Side-chain changes in a helical minibinder against AAEL001025-PA

The site on AAEL001025-PA, a protein from Endopterygota, poses a problem of mixed chemistry. Its strands and loops place nonpolar side chains beside charged groups and exposed backbone, so a binder must cover greasy surface without stranding polar atoms. All structures and outcomes described here were computed from models of the interface, not measured.

Target sequence: MLDHKKCEAASQILNKAEPLFITRSEAFKFAVGDTIALPCEVSSPGSYMLAWKRGIAILTAGSTKVTPDPRVRLVNGYTLQILDASQQDAGDYICQMATMNPREITHHVEILAYNK

Starting binder sequence: SLPEELQELFRRIIIRAQQAMQEELSKKNPNLEEIKRLLKEFMEEYKEELKEILEEQGEDPEELFERRMDEFRQFMRILFQQAEEEKRRRENQ

This is the structural model for those sequences.
């Protein structure tokens, strides 16, 4: 139990008080037409910029919306919302913290067809 | 207001910086050094406009200037890392 991994984790917490992701990477399922909601919570908000990305597109930079997609917004801090989900919204969304060694979590979104 | 003016400056320039990076990445043989040069140009533009806005307020609040410059540098770091990842992805296809 007191191996290298435990010492490494303790050192990271004590050494710099660097922010850590509280949110863990998850897989989400939404139906077509749903509001997608993807959380991104960190231990010391405001110390480093958080950016939401999809592929090569940056959606948000801190609190600033970069994407032209009117369906995209941030709510309750850095929770990413995408209104009126479609099949094209499926895939991986990355929330990245702009630390010197960048850190990120990835949420996988699956979009289910509407019931007839 | 000053916070709204600073946010608008940031938004305007980072949108252009991302577009310039994506345009270079869309080329058949993207050049990371060209992207680095472009991002440095946007950083200087931001720096100059930030100084102008802060001087118009009648004082030179060094702490605010340095925080805004650090925020911009963080975004440029994110953009450049994204460009590096995309280039690696294409080389590994």
């Amino acid at each position: 139990m007191l191996d290298h991994k435990k010492c490494e984790a303790a050192s990271q917490i004590l050494n710099k008080a660097e922010p850590l992701f509280i949110t863990r990477s998850e897989a989400f399922k939404f139906a077509v037409g749903d509001t997608i909601a993807l959380p991104c919570e960190v231990s010391s908000p405001g110390s480093y910029m958080l950016a939401w990305k999809r592929g090569i597109a940056i959606l948000t930079a801190g609190s600033t919306k970069v994407t032209p997609d009117p369906r995209v917004r941030l709510v309750n801090g850095y929770t990413l919302q995408i209104l009126d989900a479609s099949q094209q919204d499926a895939g991986d969304y990355i929330c990245q913290m702009a630390t010197m060694n960048p850190r990120e979590i990835t949420h996988h979104v699956e979009i289910l067809a509407y019931n007839k | 207001s000053l916070p709204e003016e600073l946010q608008e400056l940031f938004r305007r320039i980072i949108i252009r910086a991302q577009q310039a990076m994506q345009e270079e990445l869309s080329k058949k043989n993207p050049n990371l050094e060209e992207i680095k040069r472009l991002l440095k140009e946007f950083m200087e533009e931001y720096k100059e406009e930030l100084k102008e806005i802060l001087e118009e307020q009648g004082e030179d609040p060094e702490e605010l200037f340095e925080r805004r410059m650090d925020e911009f540098r963080q975004f440029m770091r994110i953009l450049f890392q994204q460009a590096e990842e995309e280039k690696r992805r294409r080389e590994n296809q």

The binder faced the target with helices 1 and 3. Each round altered the parent sequence, meaning the best design up to that point. All changes are in the binder, and target residues are labelled as such.

Round 1 made Q74W+R77Y+Q81V in helix 3. Q74 had packed against target Y48, M49 and A98 and hydrogen-bonded to the M49 backbone, while R77 bonded to the target's A98 backbone and Q81 to its Q96. Predicted affinity decreased sharply, and the parent was kept. No reliable binding pose emerged, perhaps because polar anchors were removed just as bulky rings were added.

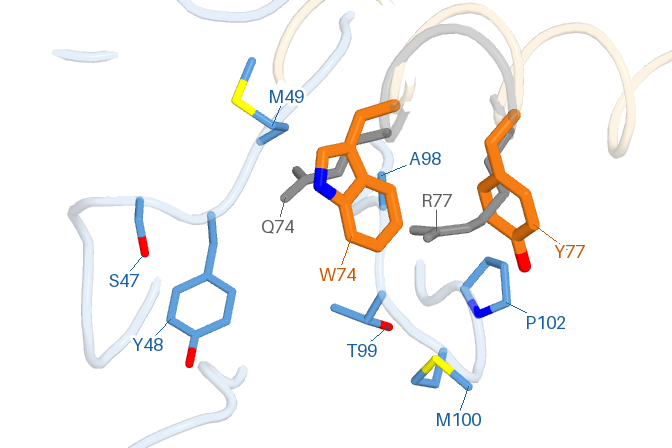
Q74W and R77Y near target Y48, M49 and A98, with old side chains in gray, new ones in orange and target residues in blue. In every panel, a dashed line is a polar contact in that particular model; the text follows the consensus of the predictions, so the two can differ.

Round 2 introduced Q18H in helix 1, where glutamine had touched target I58 and hydrogen-bonded to its backbone. The change was predicted to boost binding and entered the parent sequence. Histidine preserved the bond and also packed against target A57 and V66. Its flat ring probably covered more nonpolar surface while still offering a polar nitrogen.

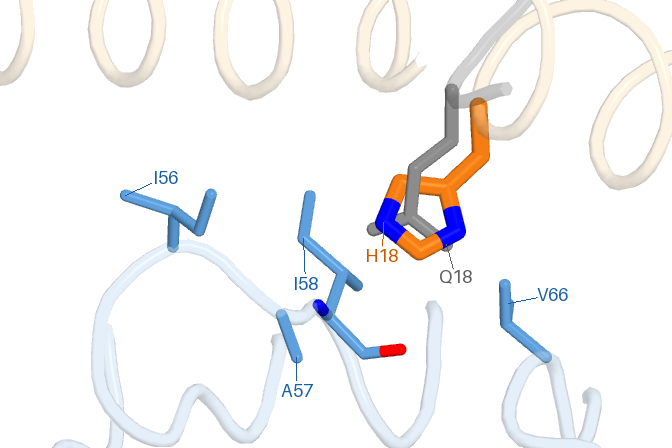
Q18H beside target A57, I58 and V66.

Round 3 combined I14E+Q22Y+L79R. I14 had rested on target T64 and L79 on target I58, whereas Q22 only grazed target I56 and A57. The variant ranked far worse and was dropped. It could not be placed confidently on the target. Putting charges at two nonpolar contacts was a plausible cause, although the tyrosine may have contributed.

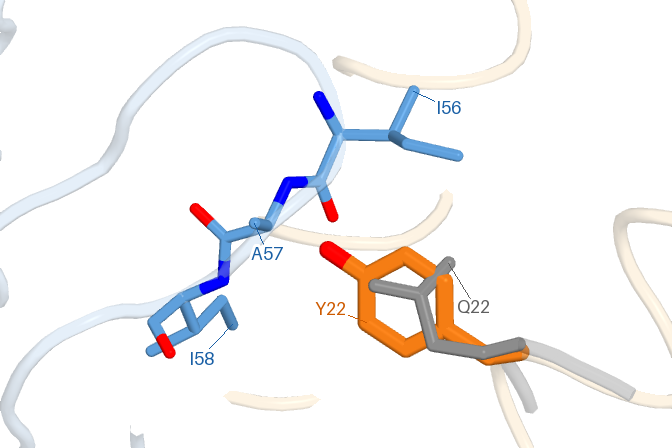
Q22Y laid onto the parent's pose, near target I56, A57 and I58.

Round 4 tested Q22M alone, at the glutamine lying loosely over target I56 and A57. Predicted affinity was essentially unchanged, so the parent stood. Methionine packed on target I56, but L79 lost its contact with target I58, possibly cancelling the benefit.

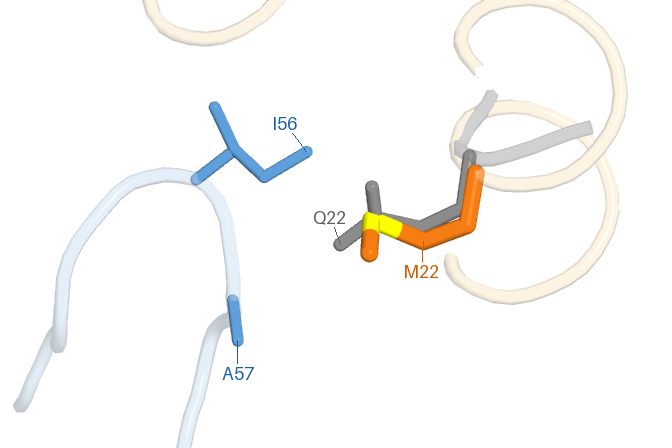
Q22M next to target I56 and A57.

In round 5, M21W+F75V+L79Y replaced a methionine that skimmed target I56, a phenylalanine packed on target M49, I58 and A61, and a leucine on target I58. The design ranked about level with the parent and was not adopted. W21 and Y79 both met target I58, while V75 and H18 no longer did, and the H18 backbone bond disappeared. The new rings seemed to redistribute contact without improving it.

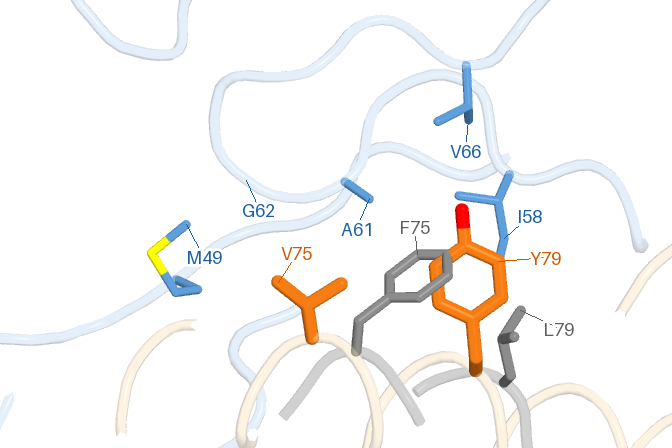
F75V and L79Y among target M49, I58 and A61.

Round 6 applied M21Y+Q22M+R77M. M21 and Q22 had made only glancing contact around target I56, and R77 had bonded to the backbone of target A98. The set was computed to be favorable and was carried forward. Y21 hydrogen-bonded to the target's I56 backbone, M22 packed on its I56 and A57, and M77 lay against its A98. Binder L25 also reached target I56. Because Q22M alone had been neutral, the gain probably involved the other changes or their combination.

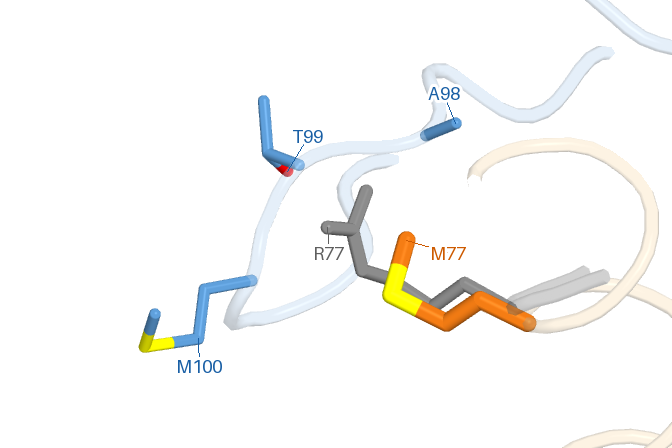
R77M alongside target A98, T99 and M100.

Round 7 examined M22Q+E71F+I78F. M22 had covered target I56 and A57, E71 had brushed target M49, and I78 had sat on target M49, A51 and A98. Predicted binding diminished, and the changes were discarded. Q22 kept little contact, F71 met target M49, and F78 lay on target A51, I58, Q96 and A98. Binder Q74 and M77 both lost target A98, suggesting that the larger ring displaced its neighbours.

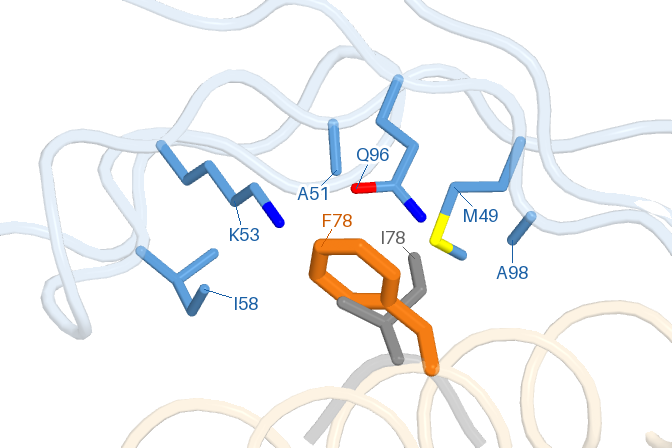
I78F near target M49, A51, I58, Q96 and A98.

Round 8 made E8A, at a helix 1 position with no persistent target contact. The ranking scarcely moved, and the parent was retained. Alanine likewise stayed clear of the target, as expected for a position outside the interface.

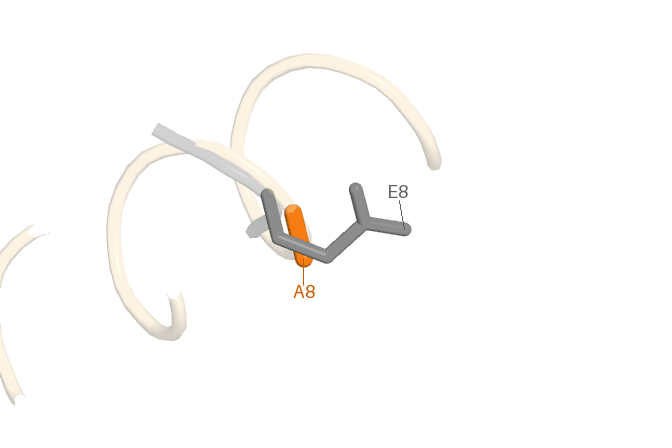
E8A, with no target residue near enough to be drawn.

Round 9 brought together R11T+H18D+M77E. R11 had touched target T64, H18 had bonded to the target's I58 backbone amid A57, I58 and V66, and M77 had packed on target A98. These changes were predicted to diminish binding greatly and were not kept. T11 still touched target T64, but D18 retained only target V66 and E77 had no stable contact. Carboxylates are costly to strip of water and normally cannot donate hydrogen bonds, which likely suited neither patch.

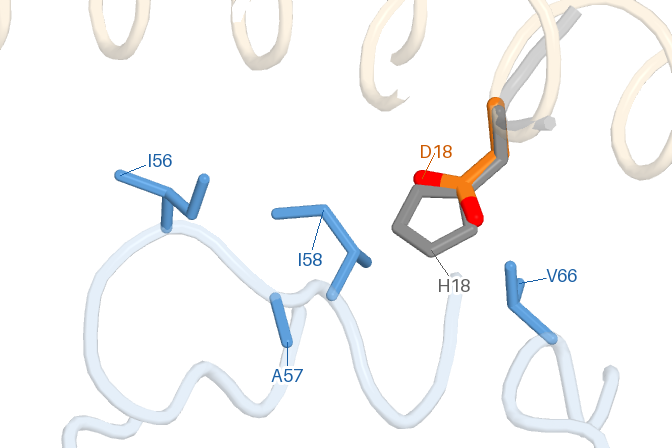
H18D beside target A57, I58 and V66.

The changes in round 10 were L25F+Q74R+I78M. L25 had packed on target I56, Q74 on target M49 and A98 with a bond to the M49 backbone, and I78 on target M49, A51 and A98. Predicted affinity fell steeply, leaving the parent in place. F25 kept target I56, but R74 lost the backbone bond and hardly touched the surface, while M78 lay on target A51 and I58. Helix 3 appeared to have lost its grip around target M49 and A98.

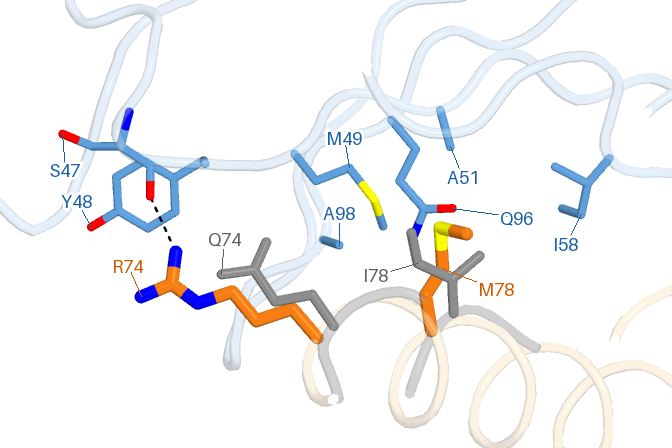
I78M and Q74R near target Y48, M49, A51, I58 and A98.

Round 11 tried L25S+F75L+I78M. L25 had contacted target I56, F75 target M49, I58 and A61, and I78 target M49, A51 and A98. The combination was computed to be unfavorable and was set aside. S25 barely reached target I56, L75 exchanged target I58 for A98, and M78 spread over target A51, K53, I58 and Q96. Q74 again lost its bond to target M49, hinting that the branched isoleucine helped seat this part of the helix.

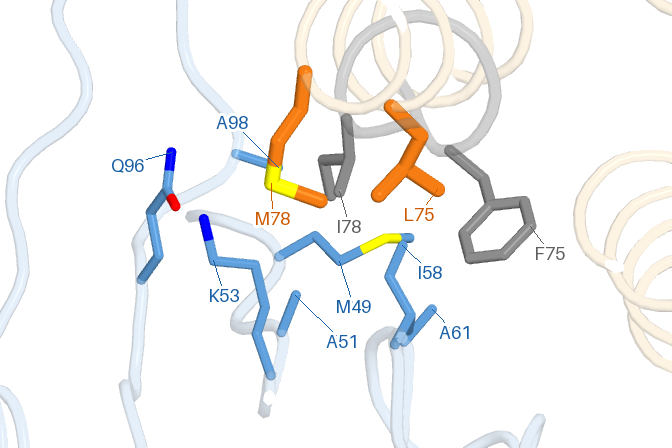
I78M and F75L among target M49, A51, I58, A61 and A98.

Round 12 reversed a charge with E71K, where glutamate had only brushed target M49. No appreciable change in binding was predicted, and the parent remained. Lysine hydrogen-bonded to the backbone of target G46, but such a peripheral bond probably gained little over bonding to water.

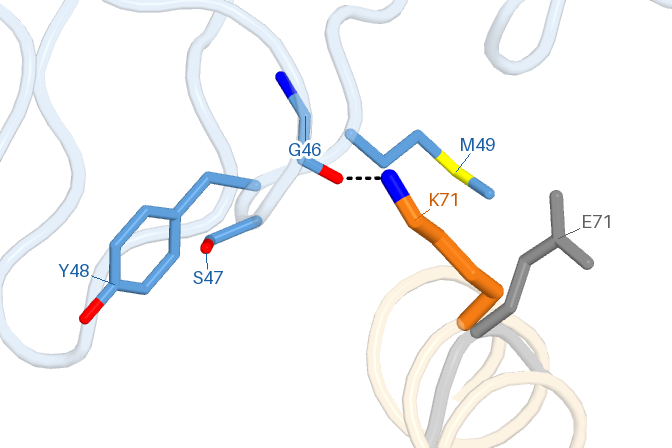
E71K near target G46, S47, Y48 and M49.

Round 13 isolated H18N, replacing the ring that packed on target A57, I58 and V66 and bonded to the I58 backbone. The variant ranked worse, so histidine stayed. Asparagine touched only target V66. Although it can donate a hydrogen bond, it was apparently too short to reach the backbone as glutamine and histidine had.

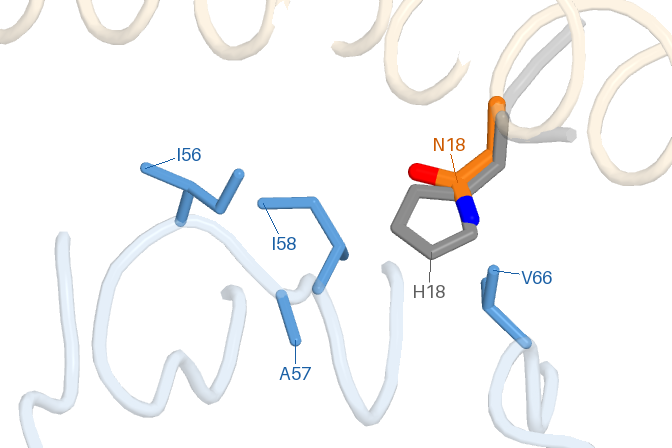
H18N beside target A57, I58 and V66.

Round 14 made Q19N+E62P+Q82T. Neither Q19 nor E62 had a lasting target contact, while Q82 had hydrogen-bonded to target K53 and packed on target I56. Predicted affinity increased, and this design became the parent sequence. T82 kept both interactions, and N19 and P62 remained off the interface. Elsewhere, Y21 packed on target I56, Q74 on target Y48, and Q81 bonded to the target's T99 backbone. The compact threonine may have allowed closer seating, but no change could be credited individually.

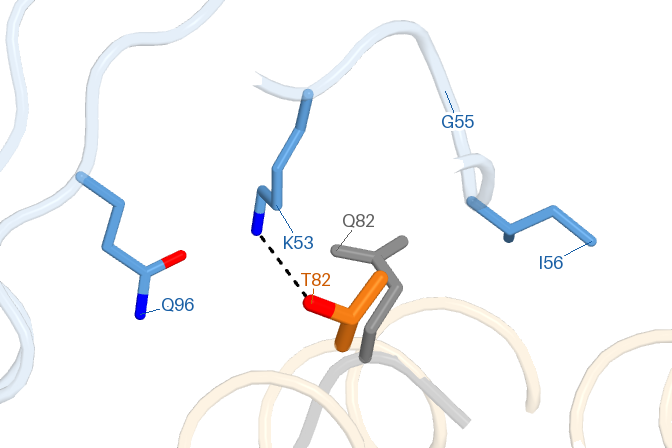
Q82T near target K53, G55, I56 and Q96.

Round 15 tested I15L+H18L+Q81N. I15 had grazed target K65 and V66, and H18 had held its packing and backbone bond around target I58. Q81 had bonded to target Q96 and the T99 and M100 backbone. The result ranked much worse and was rejected. L15 packed on target V66 and L18 on target I58 and V66, but leucine could not hydrogen-bond, and the shorter N81 merely skimmed target P102. Nonpolar contact apparently failed to replace the lost polar anchors.

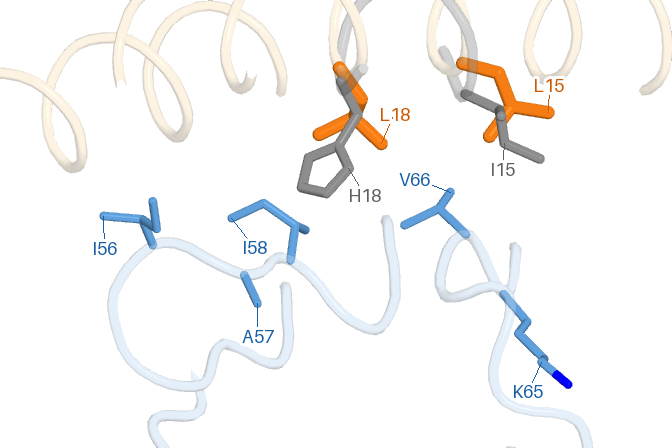
H18L and I15L near target A57, I58, K65 and V66.

Round 16 introduced Q7D+Y21F+I78Q. Q7 had lightly touched target S63, Y21 had packed on target I56 and bonded to its backbone, and I78 had covered target M49, A51, Q96 and A98. The set was computed to be strongly unfavorable and was not retained. D7 made no steady contact, and F21, lacking the hydroxyl, barely met target I56. Q78 bonded to target Q96 but left M49 and A51, while Q81 lost its own bond to Q96. The new amide may have competed with its neighbour while weakening the nonpolar packing.

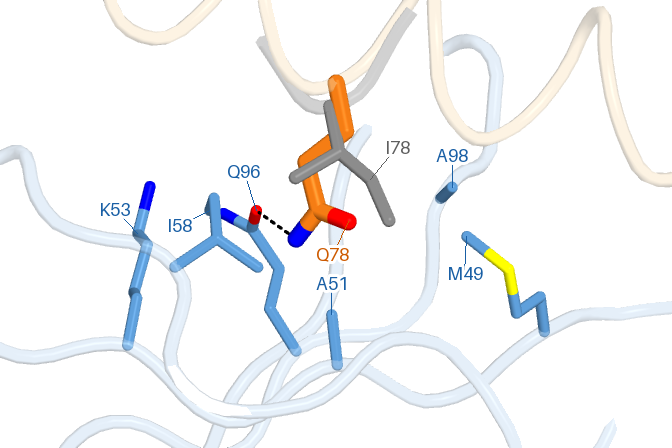
I78Q among target M49, A51, Q96 and A98.

Round 17 trimmed side chains with L9A+I15V+E85A. L9 had been off the interface, I15 had grazed target K65 and V66, and E85 had lain near the like-charged target E104. Predicted affinity held steady, and the parent was unchanged. V15 made the same faint contacts, and neither alanine engaged the target. Removing the apparent repulsion brought no net benefit, perhaps because water already screened it.

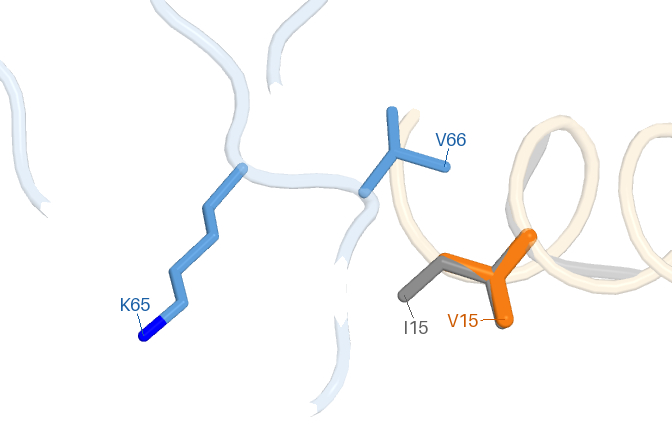
I15V next to target K65 and V66.

Round 18 made T82F, where threonine had bonded to target K53 and packed on target I56. The change was predicted to diminish binding and was left out. Phenylalanine packed on target K53, I58 and Q96, and E85 gained a salt bridge to K53. These additions seemingly did not repay the loss of the hydrogen bond and the I56 contact.

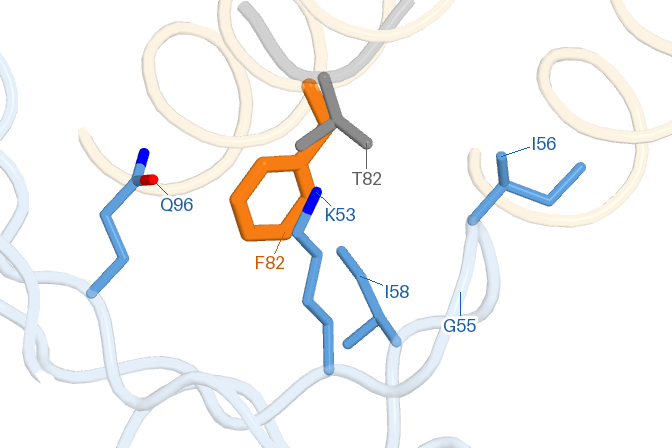
T82F near target K53, I56, I58 and Q96.

The best design was that of round 14, carrying Q18H+Q19N+M21Y+Q22M+E62P+R77M+Q82T. It ranked far better than the start, and its interface was modelled with confidence.

Final binder sequence: SLPEELQELFRRIIIRAHNAYMEELSKKNPNLEEIKRLLKEFMEEYKEELKEILEEQGEDPPELFERRMDEFRQFMMILFQTAEEEKRRRENQ

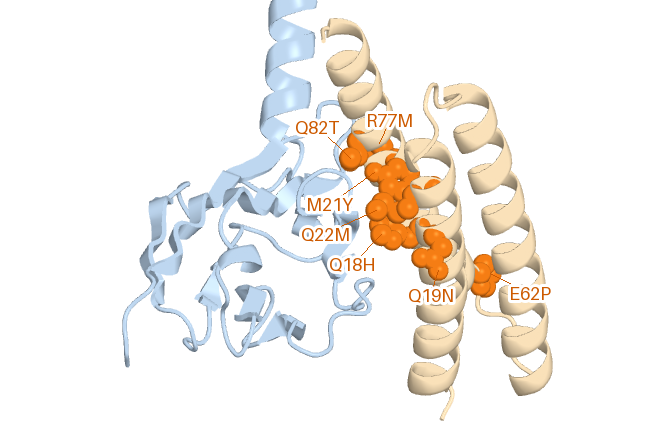
The final complex, with the target in pale blue, the binder in pale orange and side chains differing from the start as orange spheres.

The predictions favored nonpolar packing combined with hydrogen bonds of the right reach, particularly to the target's backbone. On helix 1, the clearest preference was histidine at 18, covering target A57, I58 and V66 while bonding to the I58 backbone. Y21, M22 and L25 surrounded target I56, with the tyrosine adding a backbone bond, and F10, R11 and I14 rested on target T64.

On helix 3, the favored pattern placed nonpolar F75, M77, I78 and L79 over target M49, A51, I58, A61 and A98. Glutamines at 74 and 81 bonded to the flanking target loops, and a small polar threonine at 82 met target K53. Most of these preferences rested on combined changes and were less certain than those at 18 and 82.

The models disfavored asparagine at 18 and phenylalanine at 82, as well as combinations that put charges on nonpolar contacts or replaced Q74, I78 or Q81. Changes at the peripheral positions 8, 9, 15, 71 and 85 offered no predicted advantage.